# Substitutions in a nanobody against the Tol-Pal system-associated acyl-CoA thioesterase

Target thioesterase, from Pseudomonadota: MSSLFEWPVRVYYEDTDAEGVVYYANYLKFYERTRTEWLRSLGISQEILKNKHNIIFVVKNVSIDYRRPALLDDELTVTAEVAQLKGASMLFEHTVLKEGDELNKCSVTIVCVDGKTIRPTAIPDEIAKKMRDGLAGN

Starting nanobody: EVQLQASGGGLVQAGGSLRLSCAASRSIADFFSLGWYRQAPGKQRELVASILSSGATIYPDSVKGRFAISRDNAENTVYLQMNSLKPEDTAVYYCNTADDDLNDFWGQGTQVTVSS

The predicted pose of the binder on its target:
Amino acid sequence: MSSLFEWPVRVYYEDTDAEGVVYYANYLKFYERTRTEWLRSLGISQEILKNKHNIIFVVKNVSIDYRRPALLDDELTVTAEVAQLKGASMLFEHTVLKEGDELNKCSVTIVCVDGKTIRPTAIPDEIAKKMRDGLAGN
Amino acid sequence: EVQLQASGGGLVQAGGSLRLSCAASRSIADFFSLGWYRQAPGKQRELVASILSSGATIYPDSVKGRFAISRDNAENTVYLQMNSLKPEDTAVYYCNTADDDLNDFWGQGTQVTVSS
């Protein structure tokens, strides 16, 4: 049983180069959108992050393995799961699928920082609990 | 454990410059953020400059354009160049490193005094 979150993405002209192939860096937007929607599904909106907790998320590291390109008008499924939590960071794993076929995988480390001091800060307990409940093997 | 040794403070006239150094006992590439903070008597410790592992730098408005943080990974040293110093910059300056697991380390601080 997987706790894998899935989000549909349609490839638009803006996502592609002149040949209709998704520009490799634009997958970062698909992953980020999926993480945002995953948090929203847990009740964690951008407003809550900013206004209640005064935190922001900063990308520390991204590793992407590309296997096959996505094309204009493709309907993709982008997955997200939290593979690891530290005190201030989250390791996300993403896969982009087209009709069940893996197009690429991504590991991205996101660090929670205080919006005023820009220091690594603890992931708020209510948010960390929701993320821990979503971890594989919990 | 990491030891941080800050140096370069002193007395300087308003409008002058100082360069602070912070030598670390191990690789600074291990940390998500490196920074300089200051604390004036009776005030809370405040951010002066931060540099993230990505290379992004952060400055509060009070020092932006006058202070510059930099790092030298080969020497395990973080620097703060302070230009156009003002009396309100007088404080003890502390260097700090932090990782993404809530471990952070502080140096003992170096006094900067800016006379008018």

The target site combines a hydrophobic strand surface (Val58, Val111, Val113), neighboring Lys60, and two stretches made mostly of loop, Lys86 to Ser89 and Lys116 to Ala122. The starting nanobody places CDR1 over the valines, CDR2 against Ile118, and CDR3 along both stretches. Numbering is sequential along each chain and follows no antibody scheme. All structures and outcomes here are computed, and none has been checked by experiment.

## A98Y/D100I

This design scores far below the start. Originally, binder Ala98 rests on target Pro120, while Asp100 forms salt bridges to target Lys60 and Lys86. The variant cannot be placed reliably, so lost charge pairing and crowding by tyrosine are only plausible explanations.

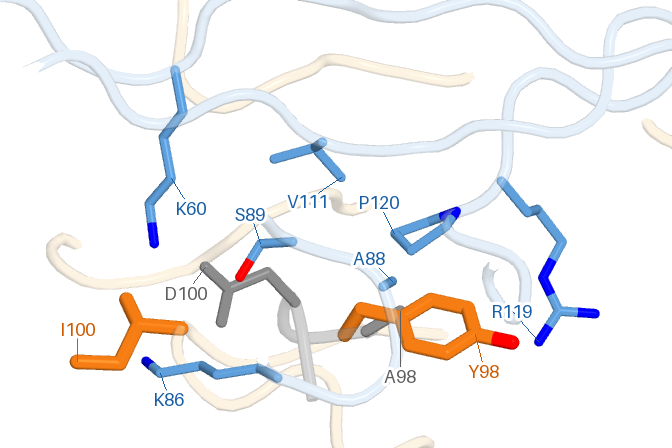
A98Y/D100I laid onto the earlier pose, with old side chains gray, new ones orange, and target residues including Lys60, Lys86 and Pro120 blue. Here and below, any dashes link polar atoms that lie close in one sampled model; a bond that most other predictions lack is treated as absent in the text.

## S33L/S53D

The pair is expected to help and becomes the running best. Binder Ser33 only grazes target Pro120, whereas leucine packs against both Pro120 and Arg119. Position 53 stays marginal to target Lys60. Added nonpolar contact may explain the gain, though aspartate could contribute longer-range attraction.

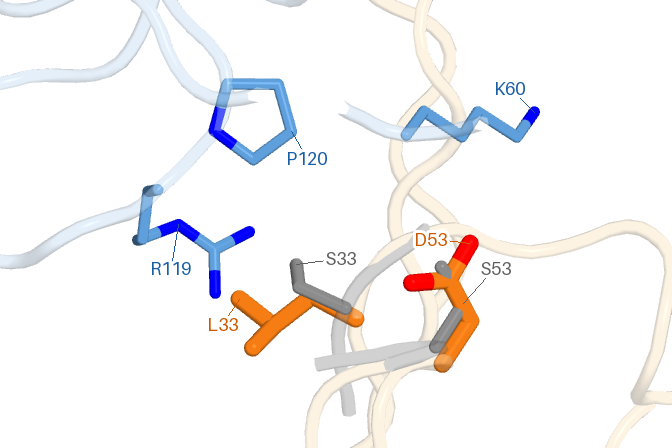
S33L/S53D beside target Lys60, Arg119 and Pro120.

## L33P/I58L/D101E

Predicted affinity is lower than for the running best. On the binder, Pro33 keeps target Arg119 but loses Pro120, Leu58 gives up isoleucine's packing on Ile118, and Glu101 loses aspartate's hydrogen bond to the Gly87 backbone. Binder Asp100 also loses its Lys60 salt bridge, suggesting that the disturbance spreads.

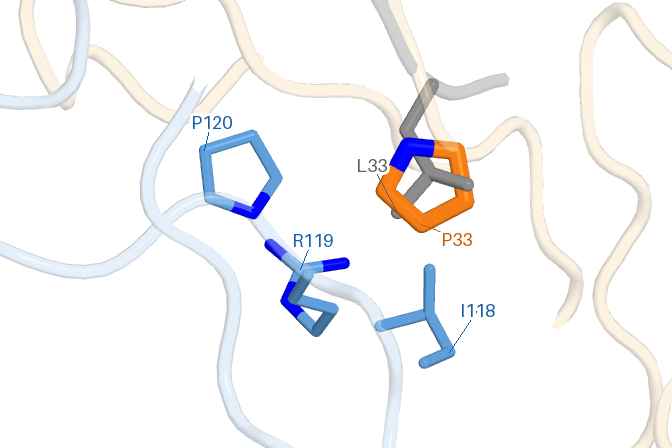
L33P near target Ile118, Arg119 and Pro120.

## F32L/D100Y

This combination comes out far behind in the prediction, with no dependable binding geometry. It removes the binder ring covering the target's valines and Pro120, along with the carboxylate between the lysines. Either loss could be responsible.

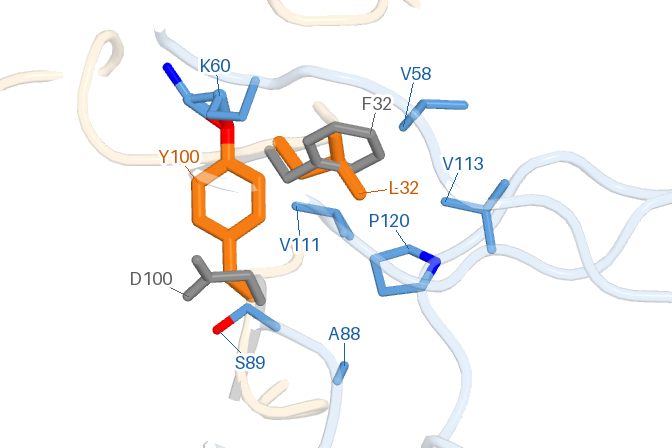
F32L/D100Y with target Val58, Lys60, Val111 and Val113.

## L33T/L52F

These substitutions are predicted to boost binding, and both are carried forward. Binder Phe52 keeps leucine's contact with target Ile118 and also reaches Val58, while the smaller Thr33 retains only Pro120. Binder Leu47 and Ser50 now pack against Ile118, and Tyr37 shifts its hydrogen bond from target Arg119 to the Thr117 backbone. Better burial of Ile118 plausibly outweighs the losses.

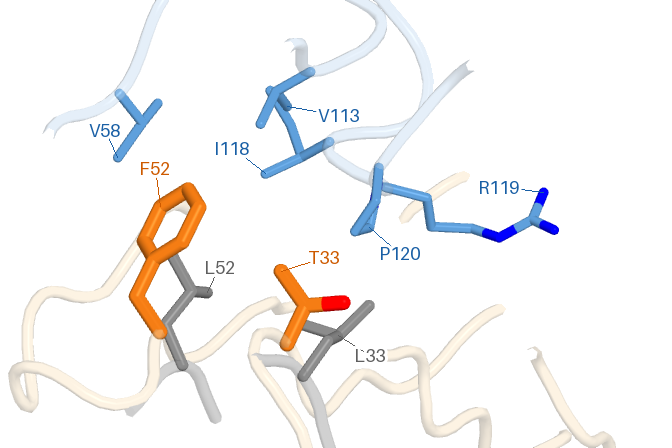
L33T/L52F with target Val58, Ile118 and Pro120.

## F32Y/N96I/D99Y

Predicted affinity is much lower, and the complex is too uncertain to read. In the running best, binder Phe32 lies against target Val58, Lys60 and Val111, while Asn96 and Asp99 hardly engage. Burying a hydroxyl near valines could be costly, but the other substitutions might also reshape CDR3.

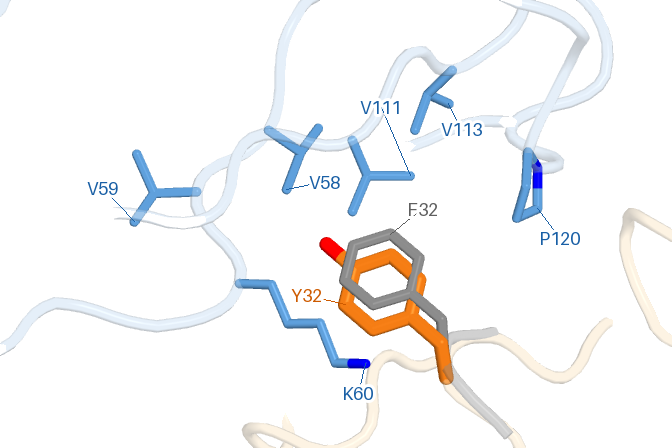
F32Y laid onto the earlier pose, near target Val58, Lys60 and Val111.

## N96S/D100S

The double serine design scores below the running best. Binder Ser96 gains a hydrogen bond to target Arg119, and Ser100 hydrogen-bonds to Lys60 and Ser89. However, the Asp100 salt bridges disappear, and binder Asp101 lets go of Lys86 and Gly87. Neutral hydrogen bonds seem a poor replacement for charge here.

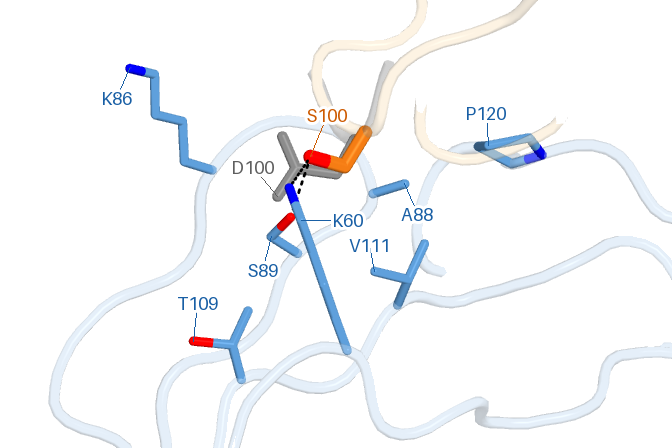
D100S among target Lys60, Lys86 and Ser89.

## T33H/S50R/D99H

This set is expected to hurt badly, and no trustworthy pose emerges. Beforehand, binder Thr33 and Ser50 fit against target Pro120 and Ile118, with Asp99 peripheral. Larger residues may not fit, and adding arginine while removing an acid probably suits this basic site poorly.

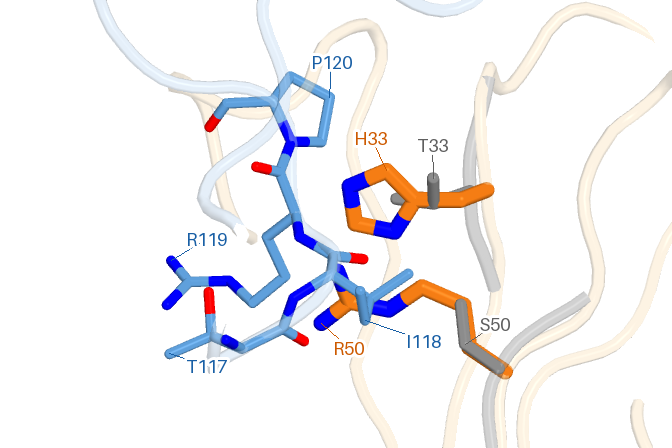
T33H/S50R laid onto the earlier pose, beside target Thr117 through Pro120.

## T33I/D99I/D100V

The design comes out behind in the prediction. Binder Ile33 extends beyond target Pro120 to Val113, Ile118 and Arg119, while Ile99 stays peripheral. Val100 touches target Lys60 and Val111 but loses aspartate's salt bridges and hydrogen bonds. Extra packing apparently cannot compensate, even with binder Asp53 now pairing with Lys60.

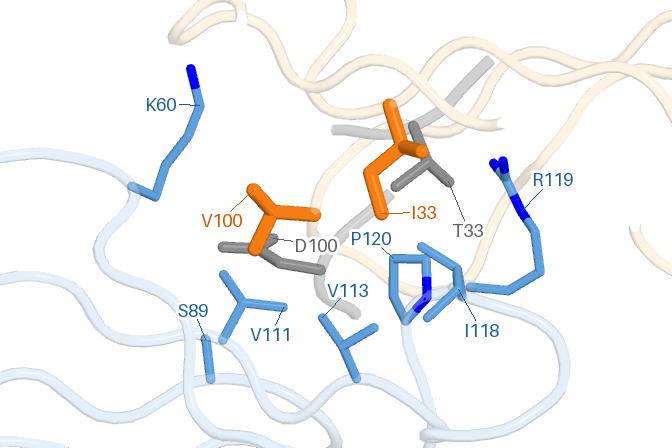
T33I/D100V with target Lys60, Val111, Ile118 and Pro120.

## F52V/L102N

Together these are predicted to diminish binding sharply. Binder Phe52 normally covers target Val58 and Ile118, and Leu102 lies against Gly87, Ala88, Thr121 and Ala122. The new contacts are uncertain, but shrinking one hydrophobic side chain and making another polar probably weakens both patches.

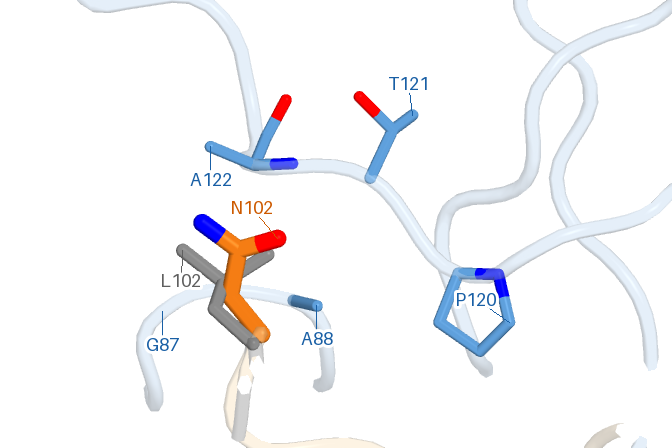
L102N near target Gly87, Ala88, Thr121 and Ala122.

## T33Q/L34G/T57P

This design scores above the running best and replaces it. Binder Gln33 adds target Arg119 to threonine's Pro120 contact. Positions 34 and 57 make no lasting target contact before or after. Elsewhere, binder Phe32 and Phe52 reach Val113, and Ser50 hydrogen-bonds to the Ile118 backbone. Glycine and proline may adjust how the loops sit, although their effects cannot be separated from glutamine's.

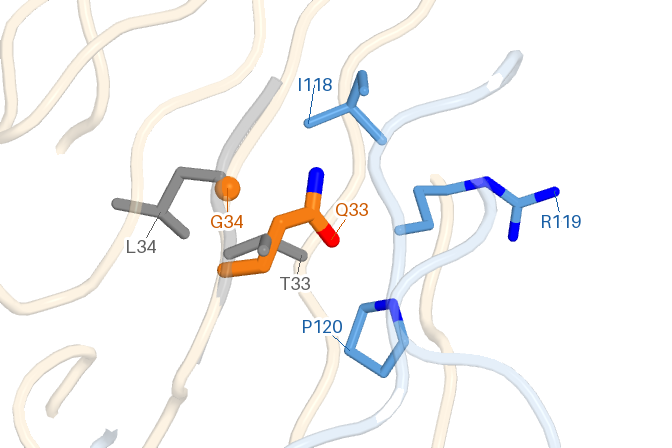
T33Q/L34G with target Ile118, Arg119 and Pro120.

## F32Y/D53E/N96D

Here predicted affinity is far lower. Binder Tyr32 keeps only target Pro120, abandoning the valines and Lys60, and Glu53 remains marginal. Binder Asp96 gains a salt bridge to Arg119, but Leu47 and Ser50 shift from target Ile118 toward Thr117. As with the earlier F32Y design, a hydroxyl may be unwelcome on the hydrophobic patch.

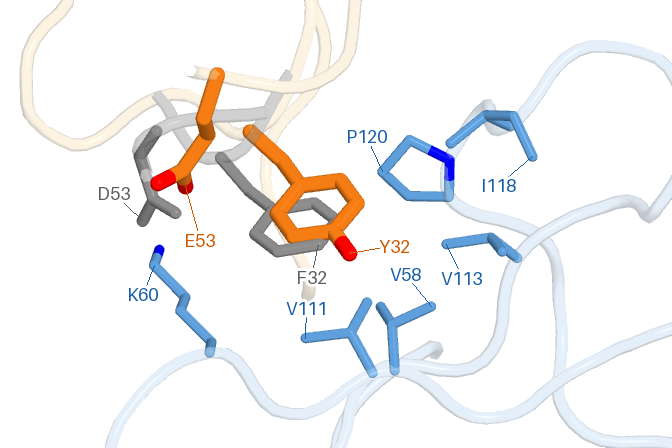
F32Y/D53E with target Val58, Lys60, Val111 and Pro120.

## S50M/D101E/L102P

The result scores far below the running best. Binder Met50 loses serine's packing and hydrogen bond with target Ile118, and Glu101 loosens from Lys86 and Gly87. Pro102 retains leucine's partners and adds target Ala88 and Pro120. The lost hydrogen bonds are plausible causes, though proline could also strain CDR3.

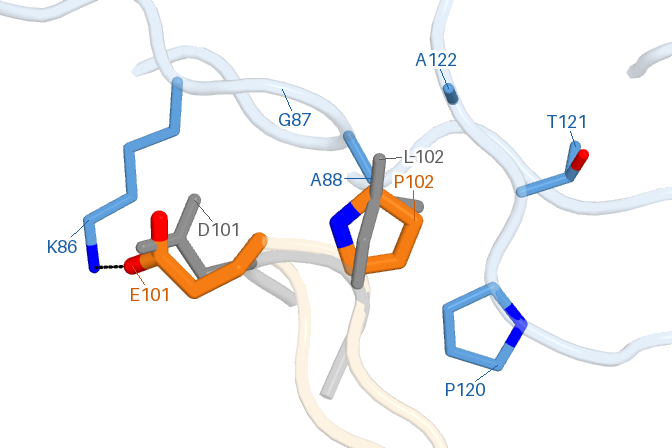
D101E/L102P beside target Lys86, Gly87, Thr121 and Ala122.

## D99I/D100T

This pair is expected to hurt considerably. Binder position 99 still only brushes target Pro120. Thr100 preserves hydrogen bonds to target Ala88 and Ser89 but cannot form salt bridges, and binder Asp101 disengages again. Binder Asp53 picks up Lys60, apparently without making up the difference.

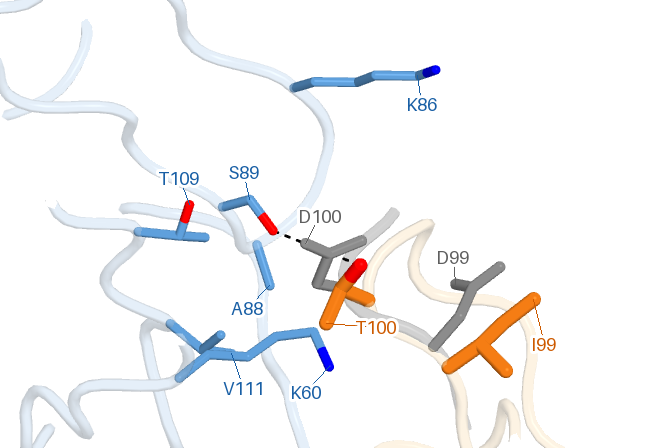
D99I/D100T near target Lys60, Lys86, Ala88 and Ser89.

## D53S/D100L

These substitutions are predicted to diminish binding. Binder Ser53 loses an already faint contact with target Lys60. Leu100 packs against target Lys60, Val111 and Pro120 and keeps the Ala88 backbone bond, but the salt bridges and Ser89 bonds vanish. Nonpolar contact again appears insufficient between the lysines.

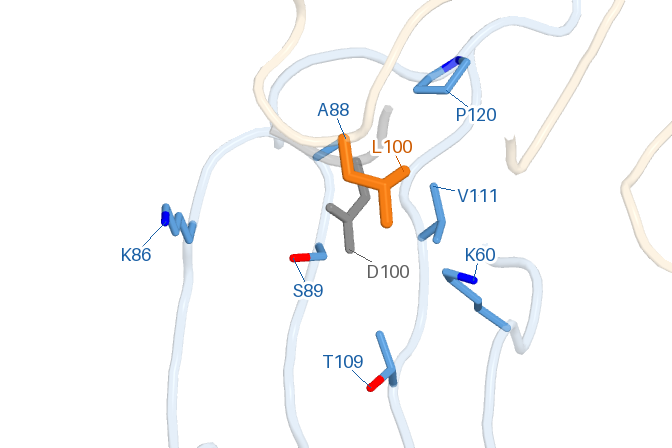
D100L among target Lys60, Ala88, Val111 and Pro120.

## What this target wants from a binder

The overall best carries S33Q/L34G/L52F/S53D/T57P and comes out far ahead of the start in the prediction, with a confidently modelled interface.

Final nanobody: EVQLQASGGGLVQAGGSLRLSCAASRSIADFFQGGWYRQAPGKQRELVASIFDSGAPIYPDSVKGRFAISRDNAENTVYLQMNSLKPEDTAVYYCNTADDDLNDFWGQGTQVTVSS

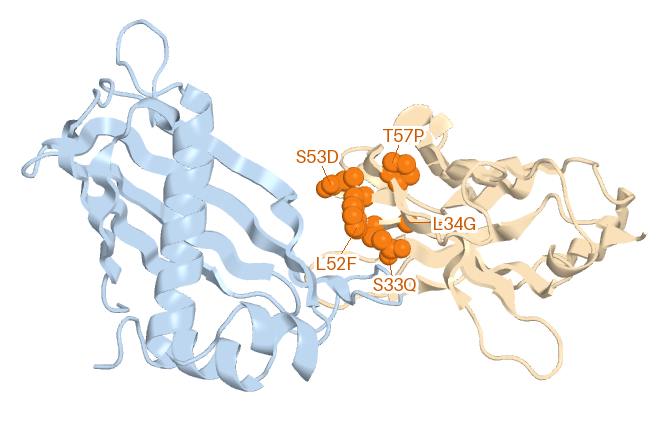
The final complex, with the target pale blue, the binder pale orange, and side chains differing from the start as orange spheres.

The predictions favor a hydrophobic center bordered by acidic residues. Binder Phe32 and Phe52 cover the target's valines, while Leu47, Phe52 and Ile58 surround target Ile118, whose backbone bonds to the small, polar Ser50. Binder position 33 accommodates leucine, threonine or glutamine against Pro120.

In CDR3, the predictions favor Asp100, which pairs with target Lys60 and Lys86 and hydrogen-bonds to Ala88 and Ser89. Binder Asp101 holds the Gly87 backbone, and nonpolar Leu102 lies between the target loops. Binder Asp104 pairs with Arg119, which also rests against framework Tyr37 and Trp106.

Every design replacing Phe32 or Asp100 falls behind, as do those with bulky residues at 50, glutamate at 101, or asparagine or proline at 102. No substitution appears alone, so individual blame remains an inference. The most consistent predicted lesson is to avoid trading the charge at 100 for extra packing or neutral hydrogen bonds.